Interviewer: The target is hydrogenase maturation protease, with this sequence: MSAPRVLVAGIGNIFLGDDAFGVEVVQRLLRRPQPDGVRIVDFGIRGFDLAYALLEQRGVVILVDAVSRGAEPGTLFVIEADTSPGDGPAPEIQAHSMTPAAVFHLIRSMGEEPPARVLVVGCEPATFGPEELGQMGLSDAVAAALPGAVEMVEQLVAESLGVVQGGGGRGEAPREGARERPVEEAPSHA

The starting minibinder is: MILIFRDHQRGYRFVLRLQKRGYSVDPRRLPDGSYMLDAYDPDGDDEGIYREDDENIDRIYERLR

A model of the two together, with the target as the first chain:
Amino acid sequence: MSAPRVLVAGIGNIFLGDDAFGVEVVQRLLRRPQPDGVRIVDFGIRGFDLAYALLEQRGVVILVDAVSRGAEPGTLFVIEADTSPGDGPAPEIQAHSMTPAAVFHLIRSMGEEPPARVLVVGCEPATFGPEELGQMGLSDAVAAALPGAVEMVEQLVAESLGVVQGGGGRGEAPREGARERPVEEAPSHA
Amino acid sequence: MILIFRDHQRGYRFVLRLQKRGYSVDPRRLPDGSYMLDAYDPDGDDEGIYREDDENIDRIYERLR
């Protein structure tokens, strides 16, 4: 009832070049006025903290992260994350890595399920820098995308807050709603 | 534990070791261009503040190996 309806979570490592994108976006959002009902958090590289926040979240989740999809660097996306268990290689035991898939695997390793709907605001990176040495700062292409990314997140937040009005909002205790259709009980003759 | 570096490569190498040892690490860029790592170990209790030129910094790094 009083939980935030929208969580905006920034992900990324500020030492790895464009991997700082999500952190930079949410740091800018934290300096702007935001409507009631949204929580904005810079998780950075704190994978367990993000996993716990996702388990507590009852509404919409928006992750902000660098996403390599073969587009031109700086290209922005809004996508819905695939939260299903993957058939690909499991993330390393160091599930502190900050990809959404790694966090979802971490949640499942805790015996829980990730949220059913997770949106990602992504940006195509140009470079993460050398793996062993790191790199500070965003590439020019990704830095130029920051104002648009901020506006995109704010639009998604406003849309997500506006969606809530019709729902009687129950009823989907995660253990039940994941497996069962709602069944109509016959009215009793009370 | 708080660690402060001007050399981002050294800060990054510390992040890698801290995470491997199970620390929760919250890195930040400071206005003077340095990098602060706020590192918390749920099983430890090191509350020290160490700058890059601290005489103990190399010992801390090797302890984290």
């Amino acid at each position: 009832m009083s939980a935030p309806r929208v969580l905006v979570a920034g992900i990324g490592n500020i030492f790895l070049g464009d991997d700082a994108f999500g952190v930079e976006v949410v740091q800018r959002l934290l300096r702007r006025p935001q409507p009631d009902g949204v929580r904005i958090v810079d998780f950075g590289i704190r994978g367990f903290d993000l996993a716990y926040a996702l388990l507590e979240q009852r509404g919409v989740v928006i992750l902000v992260d660098a996403v390599s999809r073969g587009a031109e660097p700086g290209t922005l996306f809004v996508i819905e994350a695939d939260t299903s268990p993957g058939d690909g290689p499991a993330p390393e035991i160091q599930a502190h890595s900050m990809t959404p898939a790694a966090v979802f695997h971490l949640i499942r390793s805790m015996g829980e399920e990730p949220p059913a709907r997770v949106l990602v605001v992504g940006c195509e990176p140009a470079t993460f820098g050398p793996e062993e040495l790191g790199q500070m700062g965003l590439s020019d292409a990704v830095a130029a995308a920051l104002p648009g990314a901020v506006e995109m997140v704010e639009q998604l937040v406003a849309e997500s807050l506006g969606v809530v009005q019709g729902g009687g909002g129950r009823g989907e205790a995660p253990r039940e709603g994941a497996r069962e259709r709602p069944v109509e009980e016959a009215p009793s003759h009370a | 534990m708080i660690l402060i570096f001007r050399d981002h490569q050294r800060g990054y190498r510390f992040v890698l070791r801290l995470q491997k040892r199970g620390y929760s690490v919250d890195p930040r860029r400071l206005p003077d261009g340095s990098y602060m790592l706020d590192a918390y170990d749920p099983d430890g209790d090191d509350e020290g503040i160490y700058r890059e030129d601290d005489e103990n910094i190399d010992r801390i790094y090797e302890r984290l190996r």

Designer: All structures and binding effects here are computed predictions, not experimental findings.

Interviewer: The first candidate changes the binder's Arg28 to Gly. This arginine, on the second strand, only grazes target Ile14. Is it worth it?

Designer: Probably not; binding is predicted to fall sharply, and the model finds no reliable pose. So slight a contact hardly explains that, but glycine's flexibility may loosen the strand.

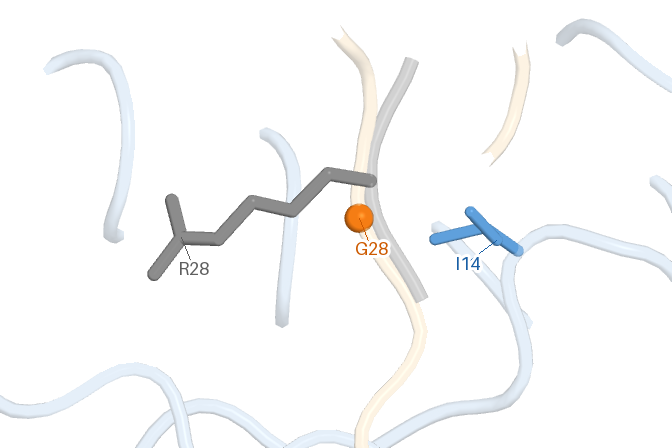
Arg28 to Gly beside target Ile14, with the old side chain in gray, the new in orange and the target's residues in blue. Only one of the repeated predictions is pictured each time, with dashes for its possible hydrogen bonds; the text counts only contacts that most of the models share.

Interviewer: Binder Gly11, in the first helix, just brushes target Phe15. With Gly11 to Tyr, is binding stronger or weaker?

Designer: Much weaker, by prediction, with no dependable placement on the target. The helix probably lies too close to Phe15 to admit a large ring here.

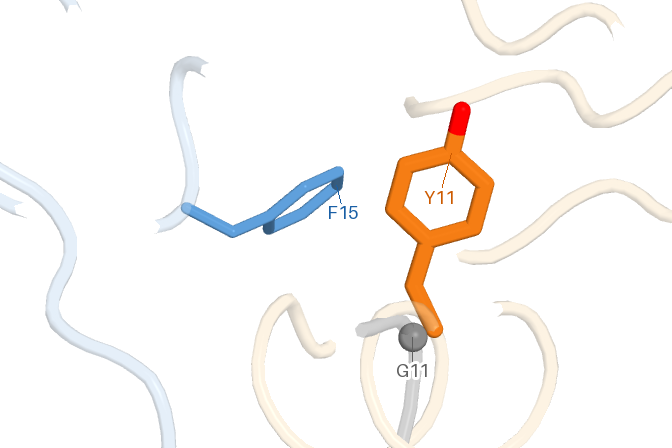
Gly11 to Tyr beside target Phe15.

Interviewer: Binder Asp45 sits in a loop, with no lasting target contact. Is Asp45 to Glu an upgrade or a downgrade?

Designer: Neither; a sideways move is predicted. Glutamate keeps the charge and likewise finds no steady partner, so the baseline is still the starting design.

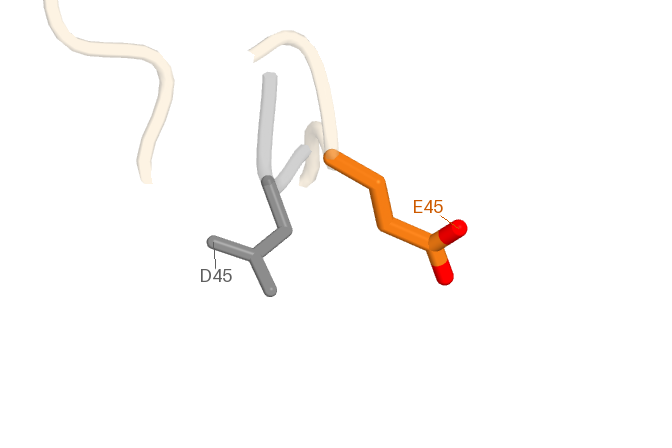
Asp45 to Glu, with the old binder laid onto the new pose and no target residue close enough to draw.

Interviewer: Now Tyr12 to Phe with Val15 to Ala, both in the binder's first helix. Tyr12 packs against target Phe15, Leu16, Glu132, Leu133 and Gly134 and hydrogen-bonds to the target's Glu131 backbone, while Val15 rests on target Phe15. Up, down or flat?

Designer: Far down in predicted binding, and the pose becomes uncertain. One mutation removes a hydroxyl, the likely hydrogen-bond donor, and the other trims nonpolar surface. Either or both could be responsible.

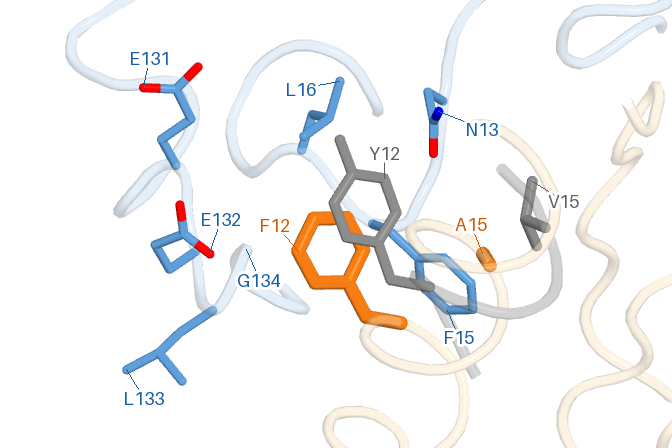
Tyr12 to Phe and Val15 to Ala, with target Phe15, Leu16 and Glu131 through Gly134.

Interviewer: What about Tyr12 to Lys with Arg29 to Glu? Binder Tyr12 has those same contacts, and Arg29, on the second strand, skims target Ile14 and Met136. Worth trying?

Designer: Probably not; a steep loss of binding is predicted, without a credible pose. A flexible, charged lysine seems a poor substitute for a packed ring, though the charge reversal at 29 may also contribute.

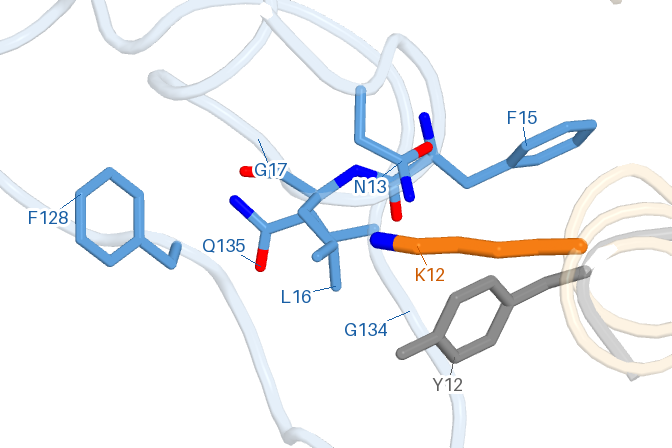
Tyr12 to Lys, laid onto the earlier design's pose, near target Phe15, Leu16, Gly134 and Gln135.

Interviewer: His8, in the binder's first helix, lies against target Phe15 and Met136. Does His8 to Phe make binding stronger or weaker?

Designer: Stronger, the model predicts, and this becomes the baseline. Phe8 keeps those contacts and adds target Gly134 and Gln135. Binder Gln9 also gains a hydrogen bond to the target's Leu133 backbone, and binder Asp26 a salt bridge with target Arg46. A nonpolar ring probably suits the greasy Phe15 and Met136 better than polar histidine does.

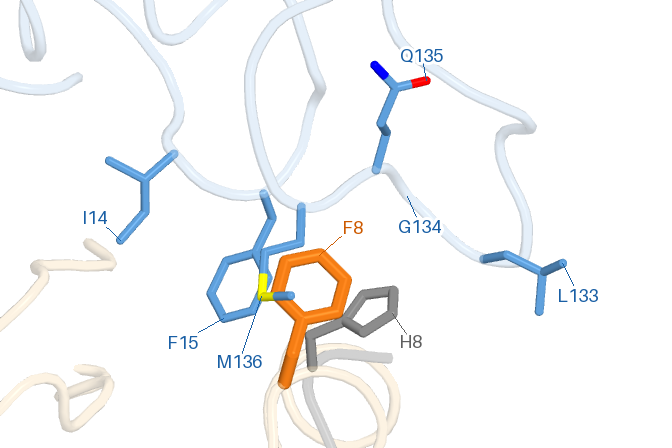
His8 to Phe, with target Phe15, Gly134, Gln135 and Met136.

Interviewer: Back at binder Gly11, with its light touch on target Phe15, is Gly11 to Asn an upgrade or a downgrade?

Designer: A predicted downgrade. Asn11 does pack against Phe15, but binder Tyr12 loses contact with target Leu16. As with tyrosine here, the added bulk may stop the helix from seating closely.

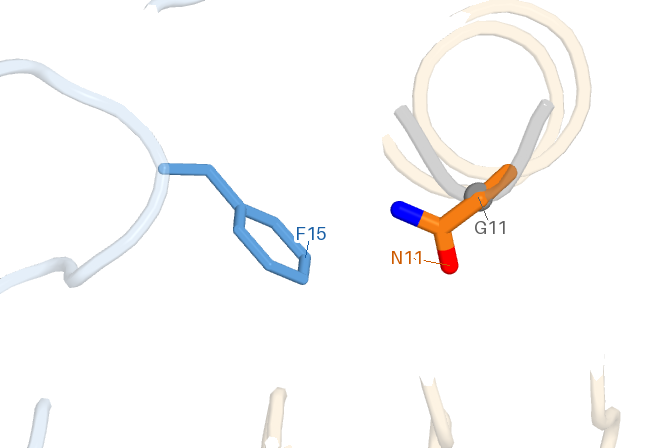
Gly11 to Asn beside target Phe15.

Interviewer: In the baseline, binder Arg28 sits near another positive charge, target Arg46. Does Arg28 to Glu send binding up, down or flat?

Designer: Up, in the prediction, so Glu28 joins Phe8 in the baseline. It touches target Ile14 and Arg46 only lightly, but probably turns repulsion into attraction. Glycine also removed the positive charge, yet offered neither an opposite charge nor a side chain to support the strand.

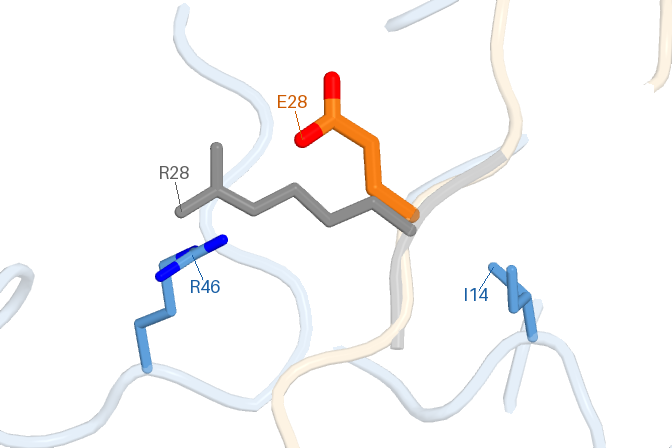
Arg28 to Glu, with target Ile14 and Arg46.

Interviewer: Is Tyr12 to His worthwhile? The binder's tyrosine still spans target Phe15, Leu16 and the Glu131 to Gly134 loop.

Designer: Probably not; predicted binding drops a long way. His12 keeps the hydrogen bond to the target's Glu131 backbone and packs on Phe15, Leu133 and Gly134, but loses Leu16 and Glu132. The hydrogen bond apparently isn't enough without the larger ring's coverage.

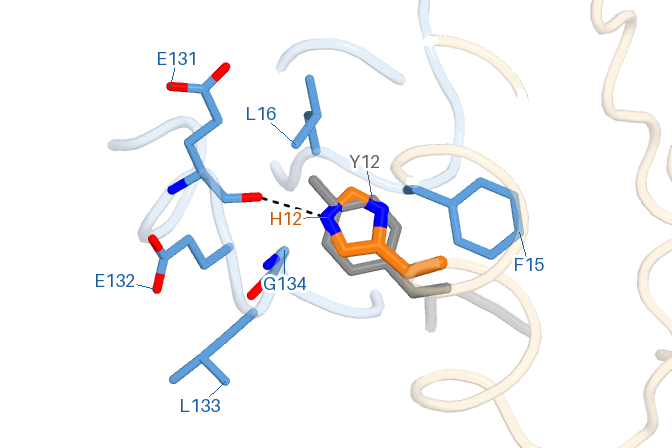
Tyr12 to His, with target Phe15, Leu16 and Glu131 through Gly134.

Interviewer: And Tyr12 to Leu, replacing the same ring and its bond to target Glu131: stronger or weaker?

Designer: Far weaker, as modelled, with no convincing pose. Leucine is nonpolar, but it is shorter, isn't flat and has no side-chain hydrogen-bond donor, so it probably fills neither of tyrosine's roles.

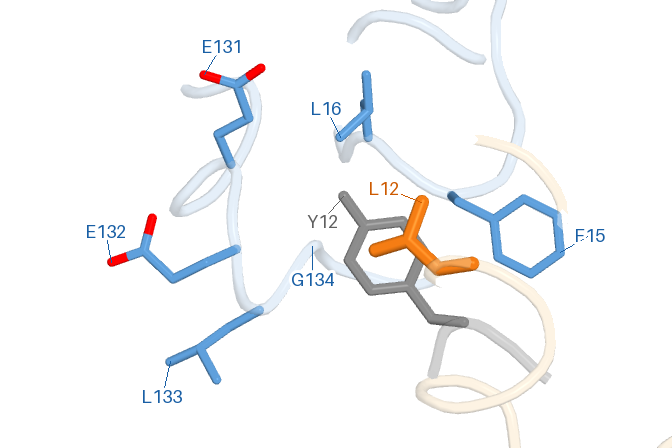
Tyr12 to Leu, with target Phe15, Leu16 and Glu131 through Gly134.

Interviewer: The next candidate pairs Tyr12 to Phe with Pro27 to Gly. Binder Tyr12 sits as before, and Pro27, on the second strand, nestles against target Ile14, Phe15 and Ile45. Upgrade or downgrade?

Designer: A large predicted downgrade, with no trustworthy pose. Glycine gives up proline's packing and rigidity, while phenylalanine gives up the hydroxyl. Both candidates with Phe12 carry a second mutation, so the hydroxyl's own value stays unclear.

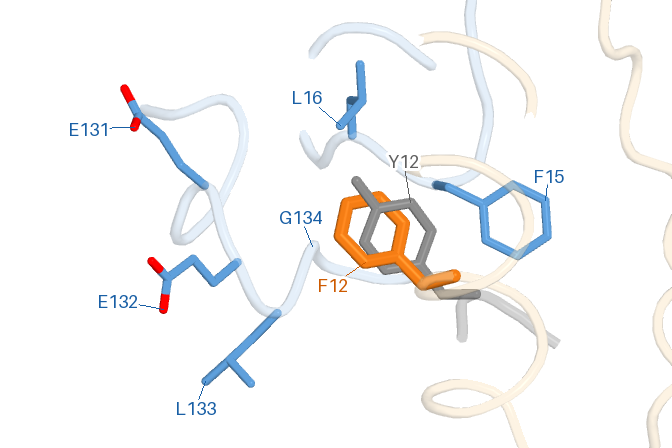
Tyr12 to Phe, with target Phe15, Leu16 and Glu131 through Gly134.

Interviewer: Take Pro27 to Trp alone, at that patch of target Ile14, Phe15 and Ile45. Up, down or flat?

Designer: Well down, the model says. Trp27 keeps those contacts and adds target Asn13, and binder Arg29 gains a salt bridge with target Glu24. But binder Tyr12 loses target Leu16 and Glu132, and binder Asp26 loses its salt bridge with target Arg46. The big ring likely shifts the binder out of its close fit.

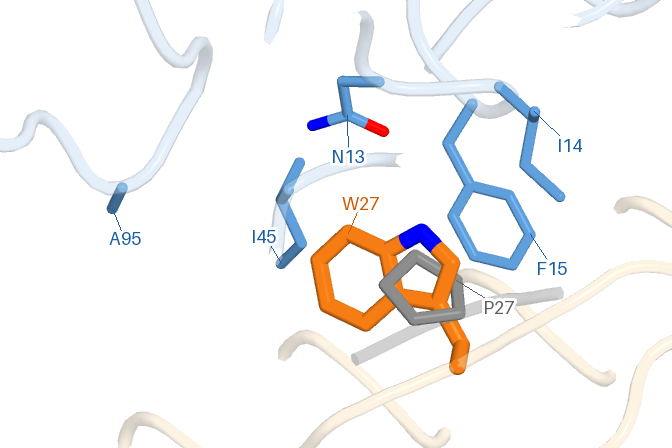
Pro27 to Trp, with target Asn13, Ile14, Phe15 and Ile45.

Interviewer: Binder Phe8 packs against target Phe15, Gly134, Gln135 and Met136. Is Phe8 to Tyr worth making?

Designer: Probably not; binding is expected to fall heavily. Tyr8 hydrogen-bonds to the target backbone at Phe15, Leu133 and Gln135 and keeps its packing except on Gly134, so the contacts don't readily explain the loss. Burying a polar group may cost more than those bonds repay, which would also fit histidine trailing phenylalanine.

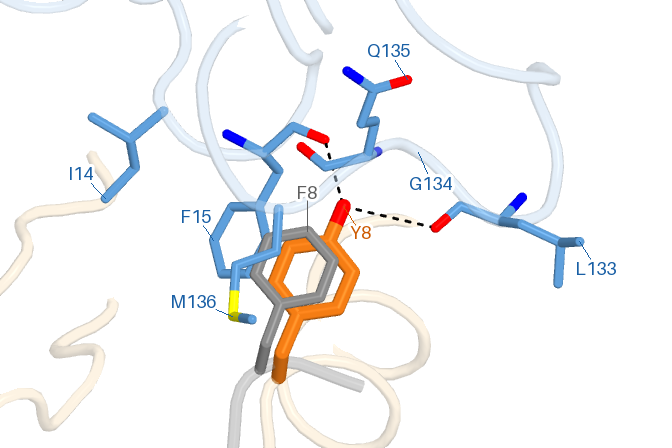
Phe8 to Tyr, with target Phe15 and Leu133 through Met136.

Interviewer: Now Arg10 to Lys with Asp26 to Tyr. Arg10, in the binder's first helix, has no stable target contact, while Asp26, on the second strand, packs against target Arg46 and forms a salt bridge with it. Stronger or weaker?

Designer: Stronger, by prediction, and both mutations enter the baseline. Tyr26 gives up the salt bridge but packs against target Ile45 as well as Arg46, and binder Asp38 now contacts Arg46 too. Lys10 has no steady partner. An aromatic ring suits both isoleucine and arginine's flat end, making Tyr26 the likelier cause, though neither mutation appears alone.

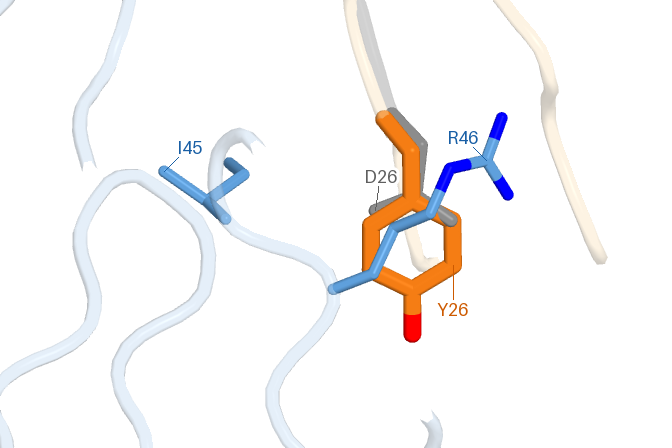
Asp26 to Tyr, with target Ile45 and Arg46.

Interviewer: Consider Gln19 to His with Glu28 to Pro. In this baseline, Gln19 in the binder's first helix packs on target Ala95 and hydrogen-bonds to its backbone, and binder Glu28 forms a salt bridge with target Arg46. Upgrade or downgrade?

Designer: A severe downgrade is predicted, and no pose is reliable. Proline removes the charge and may distort the strand, while histidine may not reproduce glutamine's hydrogen bond. Their effects can't be separated.

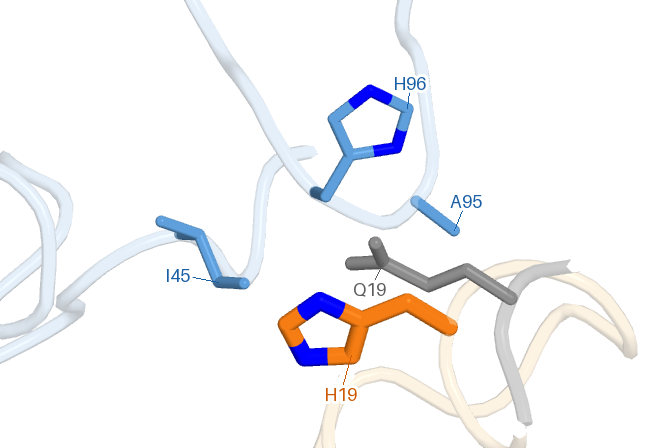
Gln19 to His, with target Ile45, Ala95 and His96.

Interviewer: Binder Pro27 still rests on target Ile14, Phe15 and Ile45. With Pro27 to Lys, does binding go up, down or stay flat?

Designer: Sharply down in the model, which can't place the binder with confidence. Lysine brings a charge to a nonpolar patch. Taken with the tryptophan and glycine candidates, this suggests that the site favors proline's compact, rigid ring.

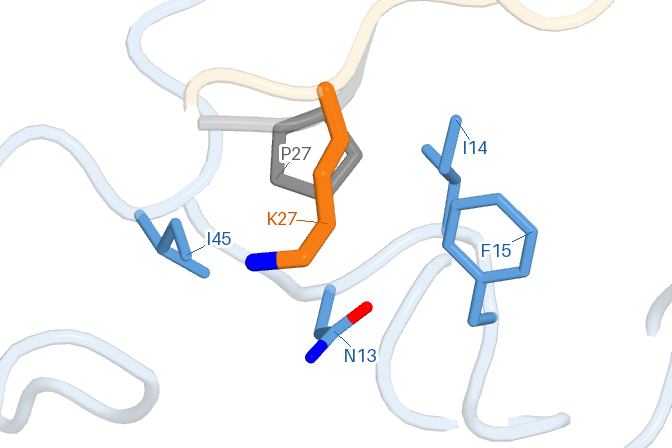
Pro27 to Lys, with target Asn13, Ile14, Phe15 and Ile45.

Interviewer: Ile49, on the binder's fourth strand, makes no consistent target contact. Is Ile49 to Glu worth it?

Designer: Not for binding; essentially no change is expected. Glu49 also stays clear of the target, probably explaining why such different chemistry matters so little. The baseline keeps isoleucine.

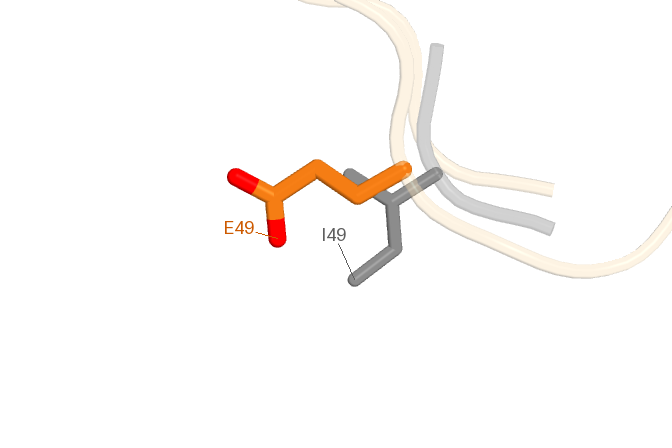
Ile49 to Glu, with no target residue close enough to draw.

Interviewer: Take Val15 to Ile with Arg29 to Gln. Binder Val15 leans on target Phe15, and binder Arg29 grazes target Ile14. Stronger or weaker?

Designer: Much weaker, according to the prediction. The new residues keep those contacts, but binder Gln19 loses its packing and hydrogen bond with target Ala95, and binder Asp38 no longer packs on target Arg46. The larger isoleucine may nudge the helix away, though the mutation at 29 could equally matter.

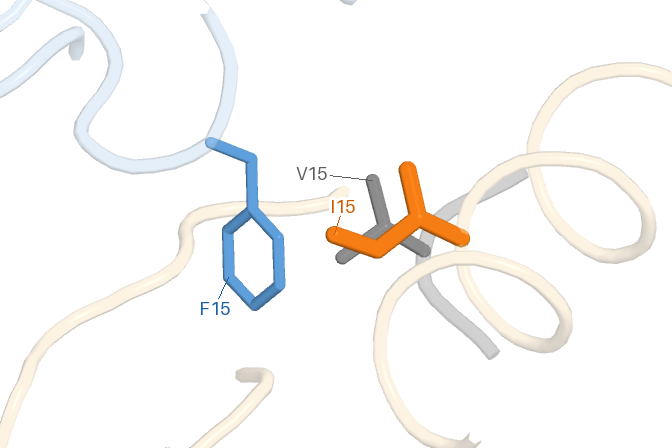
Val15 to Ile beside target Phe15.

Interviewer: Which design comes out best overall?

Designer: The baseline carrying His8 to Phe, Arg10 to Lys, Asp26 to Tyr and Arg28 to Glu. It is predicted to bind far better than the start, with a confidently modelled interface.

Its sequence is: MILIFRDFQKGYRFVLRLQKRGYSVYPERLPDGSYMLDAYDPDGDDEGIYREDDENIDRIYERLR

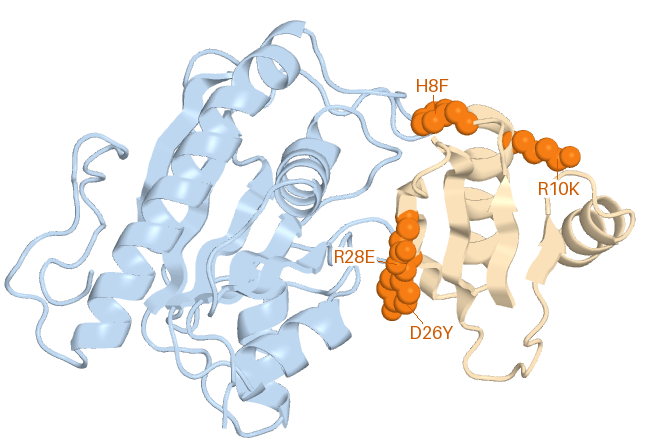
The whole final complex, with the target pale blue, the binder pale orange and the side chains that differ from the start as orange spheres.

Interviewer: So what does this target want from a binder?

Designer: The predictions favor a close nonpolar fit around target Phe15, supplied by binder Phe8, Tyr12, Val15, Pro27, Tyr35 and Leu37. Position 8 does best with a ring lacking polar groups, and position 12 with tyrosine, which combines broad packing with a hydrogen bond to the target's Glu131 backbone. Position 27 favors compact proline, and position 11 the room left by glycine.

Around that core, binder Gln9 and Gln19 hydrogen-bond to the target backbone at Leu133 and Ala95, and binder Leu16 packs on target Glu132, though none is varied alone. Target Arg46 appears to favor acidic and aromatic neighbors: binder Glu28 and Asp38 form salt bridges with it, and Tyr26 lies against it and target Ile45.

The predictions argue against bulk at binder position 11, replacing Tyr12 or Pro27, a hydroxyl at 8, and glycine or a positive charge at 28. They also warn against judging a mutation by its new contacts alone, since Asn11, Trp27 and Tyr8 each add some and are all predicted to weaken binding.